The target is a DUF1902 domain-containing protein from Candidatus Zambryskibacteria, possibly a single domain of it.

Target sequence: MKNIIHFSVSKEGKFYIASAINFAIITQARTLDDLAKNIQEAVEVHFHGENIKELGFSPKPSILANIELPAHV

Starting nanobody, numbered sequentially along the chain: QVQLQESGGGLVMTGGSLRLSCAVSGRISDILAMAWFRQAPGKEREFVSGMGLGNGITYSADSVKDRFTISRDKTKNTVYLQMNSLKPEDTAVYYCAAIPFGTVVVLSRPSPDNYWGQGTQVTVSS

The predicted pose of the binder on its target:
Amino acid sequence: MKNIIHFSVSKEGKFYIASAINFAIITQARTLDDLAKNIQEAVEVHFHGENIKELGFSPKPSILANIELPAHV
Amino acid sequence: QVQLQESGGGLVMTGGSLRLSCAVSGRISDILAMAWFRQAPGKEREFVSGMGLGNGITYSADSVKDRFTISRDKTKNTVYLQMNSLKPEDTAVYYCAAIPFGTVVVLSRPSPDNYWGQGTQVTVSS
């Protein structure tokens, strides 16, 4: 049973871009707070009307987002 | 502010290949991602394949993931859909879509905020 939906996050210009792993979900926001809200909404829209258990997920999966930031060393 | 023009559709035998092109013009810097959708008669428009323009990550529907490949030529501002091992169930009008920045959009679902091309017919015969 899958409990986690994974996203990769990067900053591209003025936007944070979140791309799901293994699902066609891409969203964006100017701040990380708004990005978190947009990720949750995008997941809800993507799975709307689906039996998420038949897709191998628990009833309320968590979202894990990895954020790649440049290091200016 | 973005215009899309599909080309490359046509009639092909089962097992054949086609490459669809989507020429993108206008304010391409405003575009987050590109996708291909298709619509068979009497059915809803469904996601085929898509890619993020900045990171290059690609996605494909399960029904096509081993046969279709999305790609981009940045120098020509053109997105392609390479379709191999075509089957009769792939028969549809194929649409190119551009997903702009500043929207909360699931790539795999049609949205009124997307820019859409006029479509190109793909017909796969036995």
């Amino acid at each position: 049973m899958k409990n986690i939906i994974h996203f990769s996050v990067s900053k591209e210009g003025k936007f944070y871009i979140a791309s799901a792993i293994n699902f066609a979900i891409i969203t964006q926001a100017r701040t990380l707070d708004d990005l978190a809200k947009n990720i949750q909404e995008a997941v809800e829209v993507h799975f709307h009307g689906e039996n998420i258990k038949e897709l191998g997920f628990s009833p309320k999966p968590s979202i894990l987002a990895n954020i790649e930031l440049p290091a200016h060393v | 502010q973005v215009q899309l023009q599909e080309s490359g559709g046509g009639l092909v035998m089962t097992g054949g290949s086609l490459r669809l092109s989507c020429a993108v013009s206008g304010r391409i810097s405003d575009i987050l991602a590109m996708a291909w959708f298709r619509q068979a008669p009497g059915k809803e428009r469904e996601f085929v394949s898509g890619m993020g323009l900045g990171n290059g990550i690609t996605y494909s529907a399960d029904s096509v993931k081993d046969r279709f490949t999305i790609s981009r030529d940045k120098t020509k501002n053109t997105v392609y859909l390479q379709m191999n091992s075509l089957k009769p169930e792939d028969t549809a009008v194929y649409y190119c879509a551009a997903i702009p920045f500043g929207t909360v959009v699931v790539l795999s679902r049609p949205s009124p905020d997307n820019y859409w091309g006029q479509g190109t017919q793909v017909t796969v015969s036995s």

All structures and binding outcomes here are computed predictions, untested by experiment.

The first candidate combines Phe101 to Ser, Val104 to Ala and Val106 to Ile in the binder's CDR3, which neither helps nor hurts predicted binding. Ser101 gives up the target's Phe15 and Ile17, Ala104 leaves its helix residues Asn38 and Glu41, and Ile106 keeps Val45 and His46 but not Ala42. The contacts do not explain why these losses are tolerated. The starting design remains the parent sequence, the best so far.

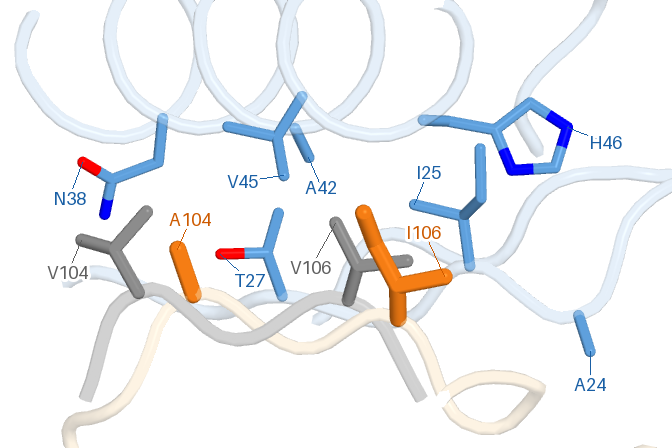
Val106 to Ile and Val104 to Ala near target Asn38, Ala42, Val45 and His46, with old side chains gray, new ones orange and target residues blue. Dashes in these pictures mark polar contacts in a single prediction; the text counts only contacts that most of the models share.

With Asn55 to Arg in CDR2 and Val106 to Gln, the binder is predicted to hold the target just as the parent does. Arg55 trades a hydrogen bond to the target's Ser19 for one to Ser8 and a salt bridge with Glu68. Gln106 moves from the target helix to Ile25. The gains and losses may cancel, and neither mutation is kept.

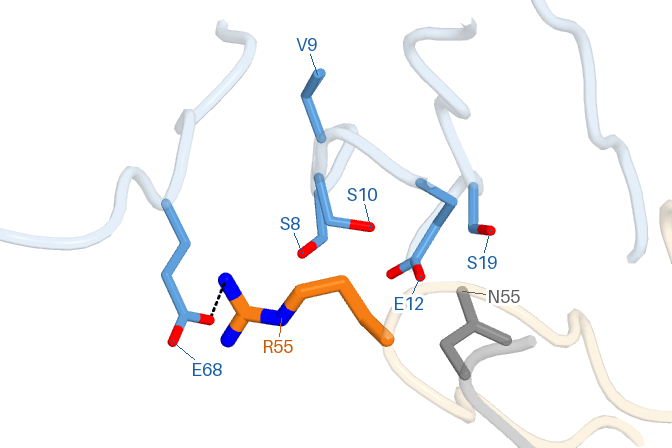
Asn55 to Arg with target Ser8, Ser10, Ser19 and Glu68.

Given Leu32 to Pro, Ile57 to Tyr and Thr103 to Trp, the binder is expected to bind less strongly. No reliable pose emerges, so the new contacts are unknown. In the parent, CDR1's Leu32 rests on the target's Ile17 and Ile26, Ile57 grazes Ser19, and the Thr103 backbone bonds to Gln28. Proline could distort CDR1, or the aromatics could crowd the interface.

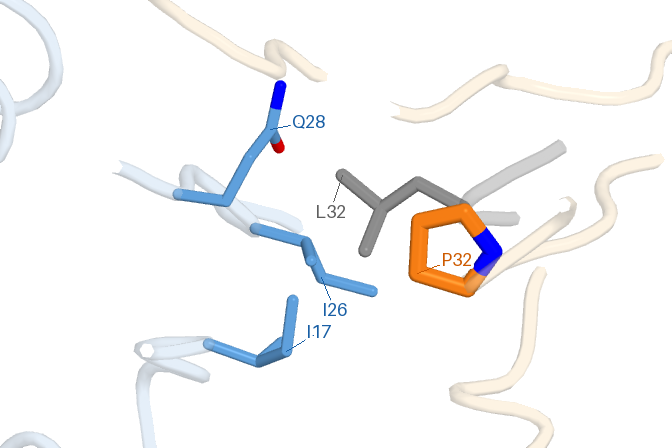
Leu32 to Pro with target Ile17, Ile26 and Gln28.

Following Pro100 to Asn and Gly102 to Phe, modelled binding is unaltered. Both original residues only brush the target's Gln28. Asn100 makes no lasting contact and Phe102 stays peripheral, while the backbone hydrogen bond to Gln28 passes from binder residue 103 to 101. The parent stands.

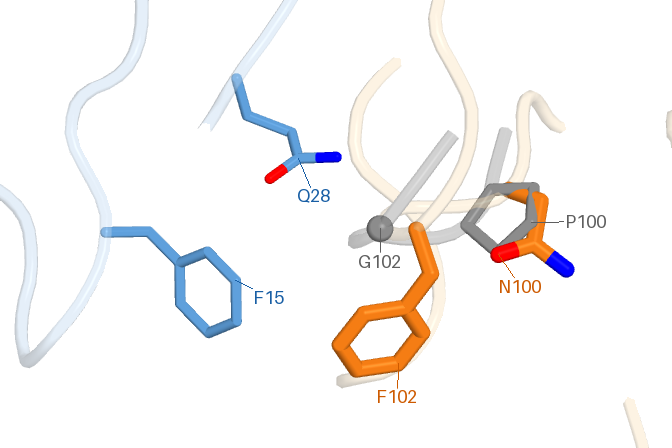
Gly102 to Phe and Pro100 to Asn near target Phe15 and Gln28.

If Gly102 to Arg, Val105 to Lys and Ser108 to Thr are made, predicted binding is comparable. Arg102 and Lys105 skim the target, as their predecessors do. Thr108 loses serine's hydrogen bonds to the target's Ala24 backbone and His46, suggesting these are dispensable here. None is carried forward.

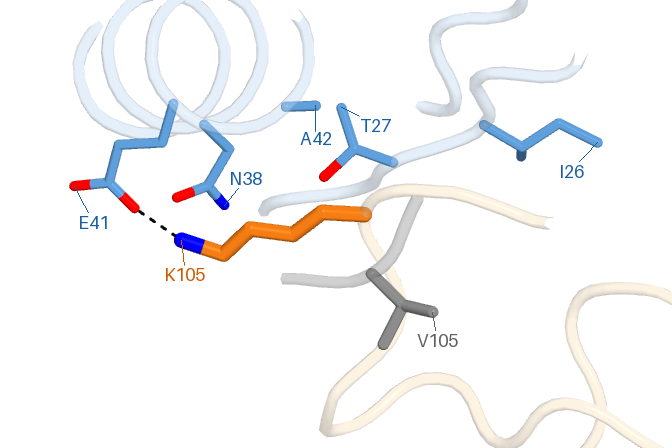
Val105 to Lys with target Ile26, Thr27 and Ala42.

The combination of Asn55 to Pro, Phe101 to Leu and Leu107 to His hurts predicted binding. The complex cannot be modelled with confidence. The parent's Leu107 pairs backbone to backbone with the target's Ala24 and covers Ala24 and Ile26, a nonpolar patch that may suit histidine poorly. Pro55 also cannot supply asparagine's hydrogen bond to Ser19, so the cause is unresolved.

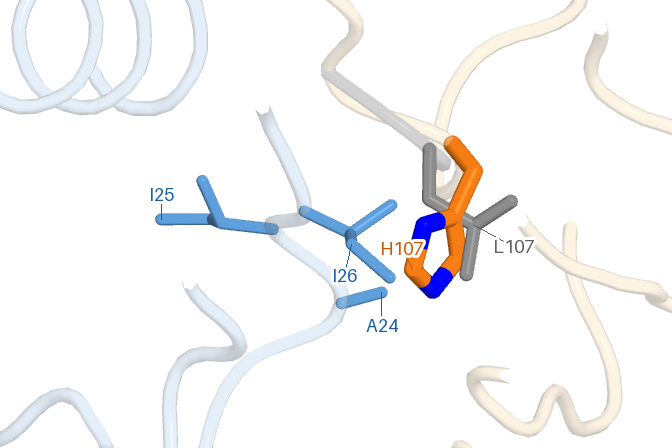
Leu107 to His with target Ala24, Ile25 and Ile26.

For Gly52 to Leu and Tyr59 to Ile, both in CDR2, the prediction matches the parent. Leu52 reaches the target's Ile17 and Ile26, but the binder's Leu32 loses Ile26, so the new packing may merely replace the old. Ile59 keeps tyrosine's contacts with target Phe23, Ala24 and Ile26 without its hydrogen bond to the Ala20 backbone. The parent is unchanged.

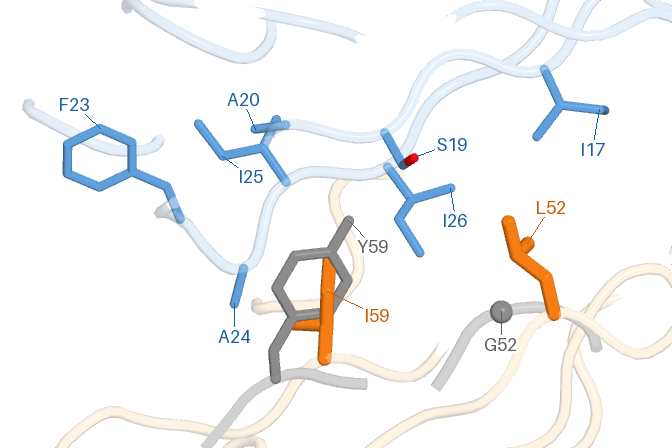
Tyr59 to Ile and Gly52 to Leu with target Ile17, Ala20, Phe23, Ala24 and Ile26.

A binder carrying Tyr59 to Met and Val105 to Ala is expected to bind just as strongly. Met59 retains the target's Phe23 and Ala24 but drops Ala20 and Ile26. Ala105, where valine made only glancing contact, settles against Ile26 and pairs with its backbone. This looks like another even exchange, and it is not adopted.

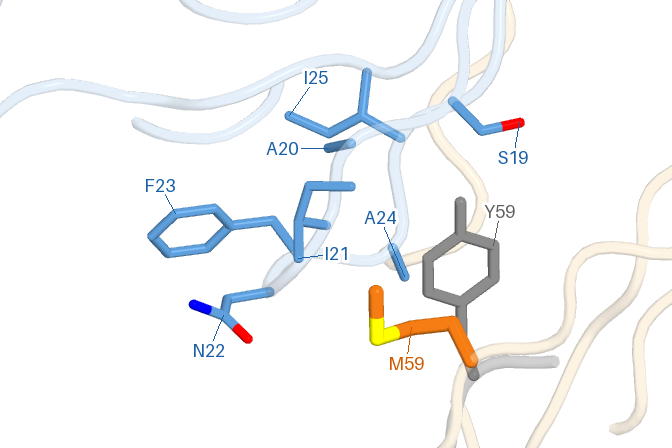
Tyr59 to Met with target Ala20, Phe23 and Ala24.

Following Gly54 to Phe and Thr103 to Ser, predicted binding is enhanced. Glycine hardly reaches the target's Glu12, whereas the new CDR2 ring lies against Glu12 and Ile17. Ser103 keeps the backbone hydrogen bond to Gln28. Covering more of the target's strand surface is the likelier cause, although the mutations are not tested separately. This candidate becomes the parent sequence.

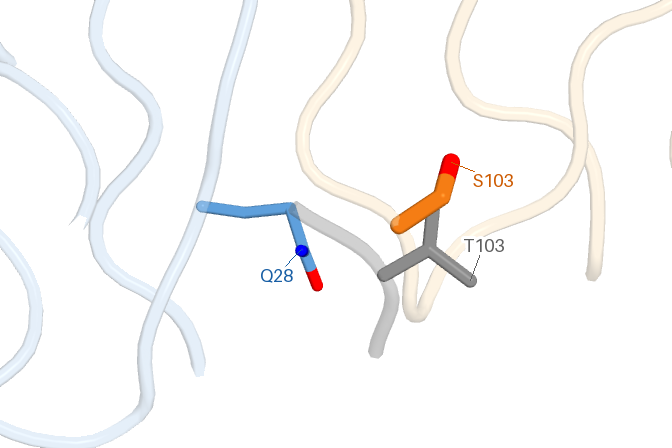
Thr103 to Ser beside target Gln28.

If Phe54 to Tyr, Tyr59 to Trp and Val106 to Gln are made, binding is predicted to be comparable. Tyr54 covers the same target residues as phenylalanine. Trp59 adds contact with the target's Ser19 and a hydrogen bond to the Phe23 backbone, and Gln106 adds one to His46. Such bonds may do little more than replace bonds to water, and the parent stays.

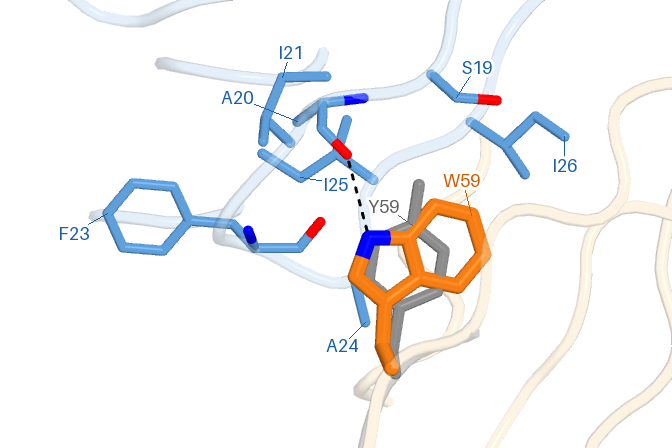
Tyr59 to Trp with target Ser19, Ala20, Phe23, Ala24 and Ile26.

Pairing Tyr59 to Arg with Phe101 to Leu hurts modelled binding. Arg59 bonds to the target backbone at Ala20 and Ile21 but leaves Ile26, and Leu101 keeps Phe15 and Gln28 but leaves Ile17. The binder's Val105 also loses backbone pairing with Ile26. Thinner coverage of these isoleucines may outweigh a new salt bridge between binder Arg109 and target Glu50.

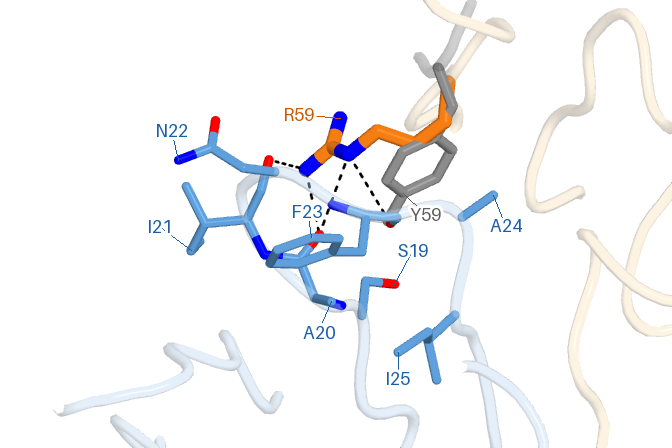
Tyr59 to Arg with target Ala20, Ile21, Phe23 and Ala24.

With Gly102 to Leu and Leu107 to Arg, the predicted grip is looser. No trustworthy pose is found. Position 102 has already accepted large side chains, so suspicion falls on Arg107, which would put a charge where leucine covers the target's Ala24 and Ile26.

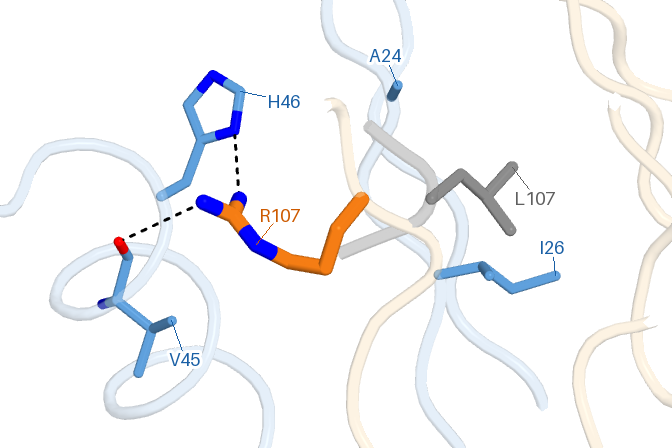
Leu107 to Arg with target Ala24, Ile26, Val45 and His46.

Edited by Phe101 to Leu, Leu107 to Tyr and Arg109 to Thr, the binder is expected to bind more strongly. Leu101 again gives up the target's Ile17. Tyr107 covers Ala24 and Ile26 without leucine's backbone pairing, and Thr109 abandons arginine's bonds to the Val45 and His46 backbone. Elsewhere, binder Leu32, Ile57 and Tyr59 gain contact with target Gln28, Ser19 and Ala20, respectively. A broad, uncharged ring may suit position 107 better than histidine or arginine, but no mutation can be credited alone. All three enter the parent sequence.

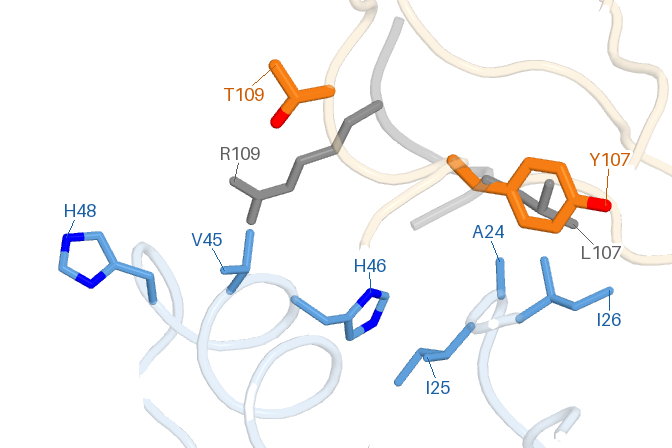
Leu107 to Tyr and Arg109 to Thr with target Ala24, Ile26, Val45 and His46.

Following Asn55 to Gly and Val106 to Phe, predicted binding is sharply reduced. Gly55 loses the hydrogen bond to the target's Ser19. Phe106 leaves Ile26 for Ile25 and the helix residues Ala42, Val45 and His46. Its bulk may shift the whole binder, since framework Phe47 loses the target's Ala24 and Tyr59 loses its bond to Ala20. The parent is retained.

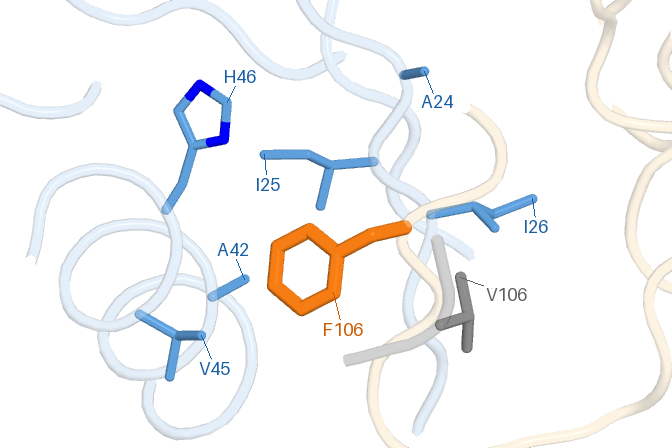
Val106 to Phe with target Ile25, Ile26, Ala42, Val45 and His46.

If Tyr59 to Arg and Val106 to Ala are made, predicted binding is better. Arg59 replaces tyrosine's bonds to the target backbone at Ala20 and Ile25 with bonds at Ala20 and Ile21, while lying along Ile21, Phe23 and Ala24. Ala106 eases away from Ile26, and the binder's Ser108 gains contact with Val45. Arg59 made the same contacts in an earlier, poorer candidate, so its value may depend on Ala106 or the other CDR3 changes. Both mutations join the parent sequence.

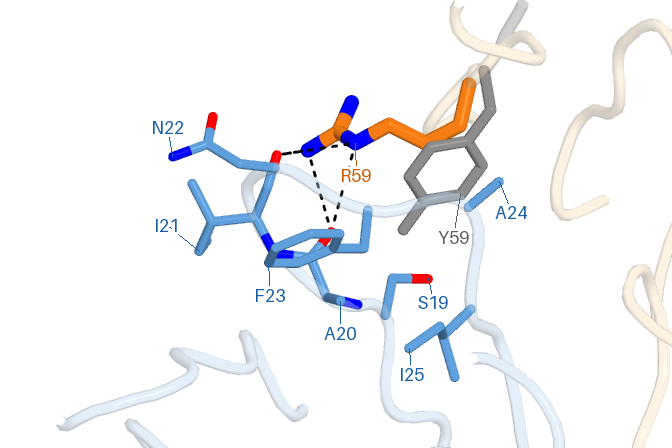
Tyr59 to Arg with target Ala20, Ile21, Phe23, Ala24 and Ile25.

Making Leu32 to Val and Leu101 to Ile greatly hurts predicted binding. The model finds no dependable pose. In the parent, Leu32 spans the target's Ile17, Ile26 and Gln28, and Leu101 meets Phe15 and Gln28. Both replacements branch next to the backbone, so shape may matter as much as hydrophobicity. Position 101 tolerated serine earlier, which points tentatively to Leu32.

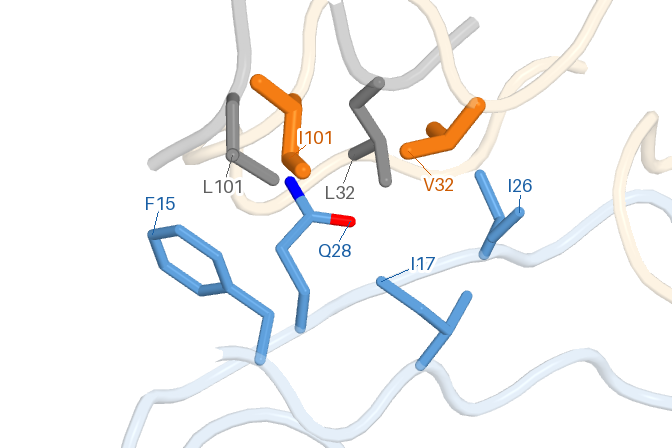
Leu32 to Val and Leu101 to Ile with target Phe15, Ile17, Ile26 and Gln28.

With Ala33 to Val and Ser108 to Met, the binder is predicted to hold the target far more loosely. Its placement becomes uncertain. The parent's Ala33 sits against the target's Ile26, and Ser108 touches Val45 and bonds to His46. Either site may lack room for a larger residue, although threonine was accepted at 108 earlier.

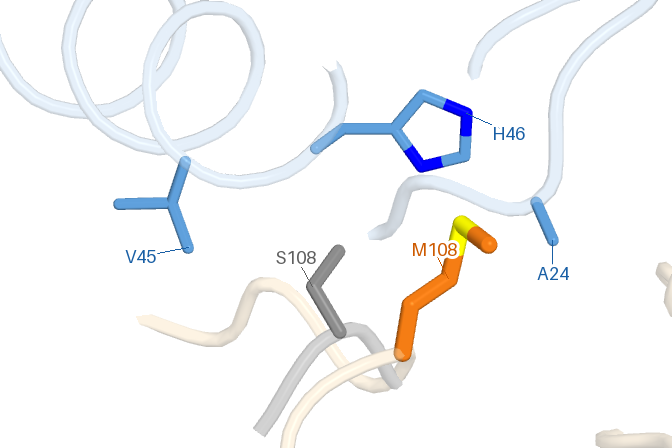
Ser108 to Met, laid onto the parent's pose, with target Ala24, Val45 and His46.

Given Leu101 to Phe and Gly102 to His, the binder is expected to bind much less strongly. Phe101 regains the target's Ile17 and forms a backbone hydrogen bond to Gln28, but His102 loses the one glycine makes. Binder Ser103 also loses its bond to Gln28, and Arg59 its bond to Ala20. Glycine's flexibility may matter in this remodelled loop, though the starting loop accepted bulk there.

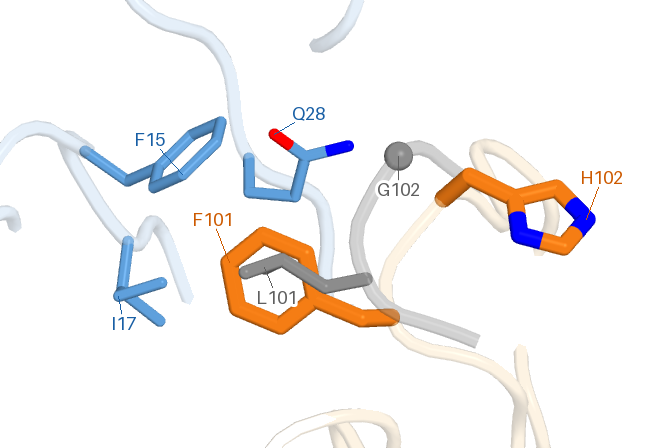
Leu101 to Phe and Gly102 to His with target Phe15, Ile17 and Gln28.

The best design overall carries Gly54 to Phe, Tyr59 to Arg, Phe101 to Leu, Thr103 to Ser, Val106 to Ala, Leu107 to Tyr and Arg109 to Thr. Its predicted binding is far better than the starting design's, with moderate confidence in the interface.

Final sequence: QVQLQESGGGLVMTGGSLRLSCAVSGRISDILAMAWFRQAPGKEREFVSGMGLFNGITRSADSVKDRFTISRDKTKNTVYLQMNSLKPEDTAVYYCAAIPLGSVVAYSTPSPDNYWGQGTQVTVSS

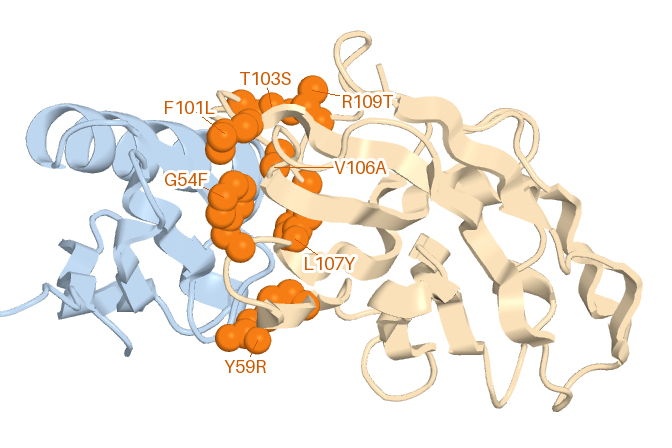
The final complex, with the target pale blue, the binder pale orange and side chains that differ from the start as orange spheres.

The predictions favor covering the target's Phe15, Ile17, Ala24 and Ile26 with well-fitted, uncharged side chains: binder Leu32, a small Ala33, an aromatic at 54, Leu101 and Tyr107. Around this patch, they favor Asn55 bonding to the target's Ser19 and, alongside the remodelled CDR3, Arg59 bonding to the backbone of its Ala20 and Ile21. Binder Gly102 and Ser103 offer their backbones to the target's Gln28, while Val104, Val105 and Ser108 meet its helix, with a small residue at 106.

The predictions argue against proline or valine at binder position 32, proline or glycine at 55, histidine or arginine at 107, and added bulk at 33, 102, 106 or 108 in the remodelled binder. Extra hydrogen bonds and salt bridges do not reliably improve the prediction. Every candidate combines mutations, so each preference is an inference that may depend on the surrounding sequence.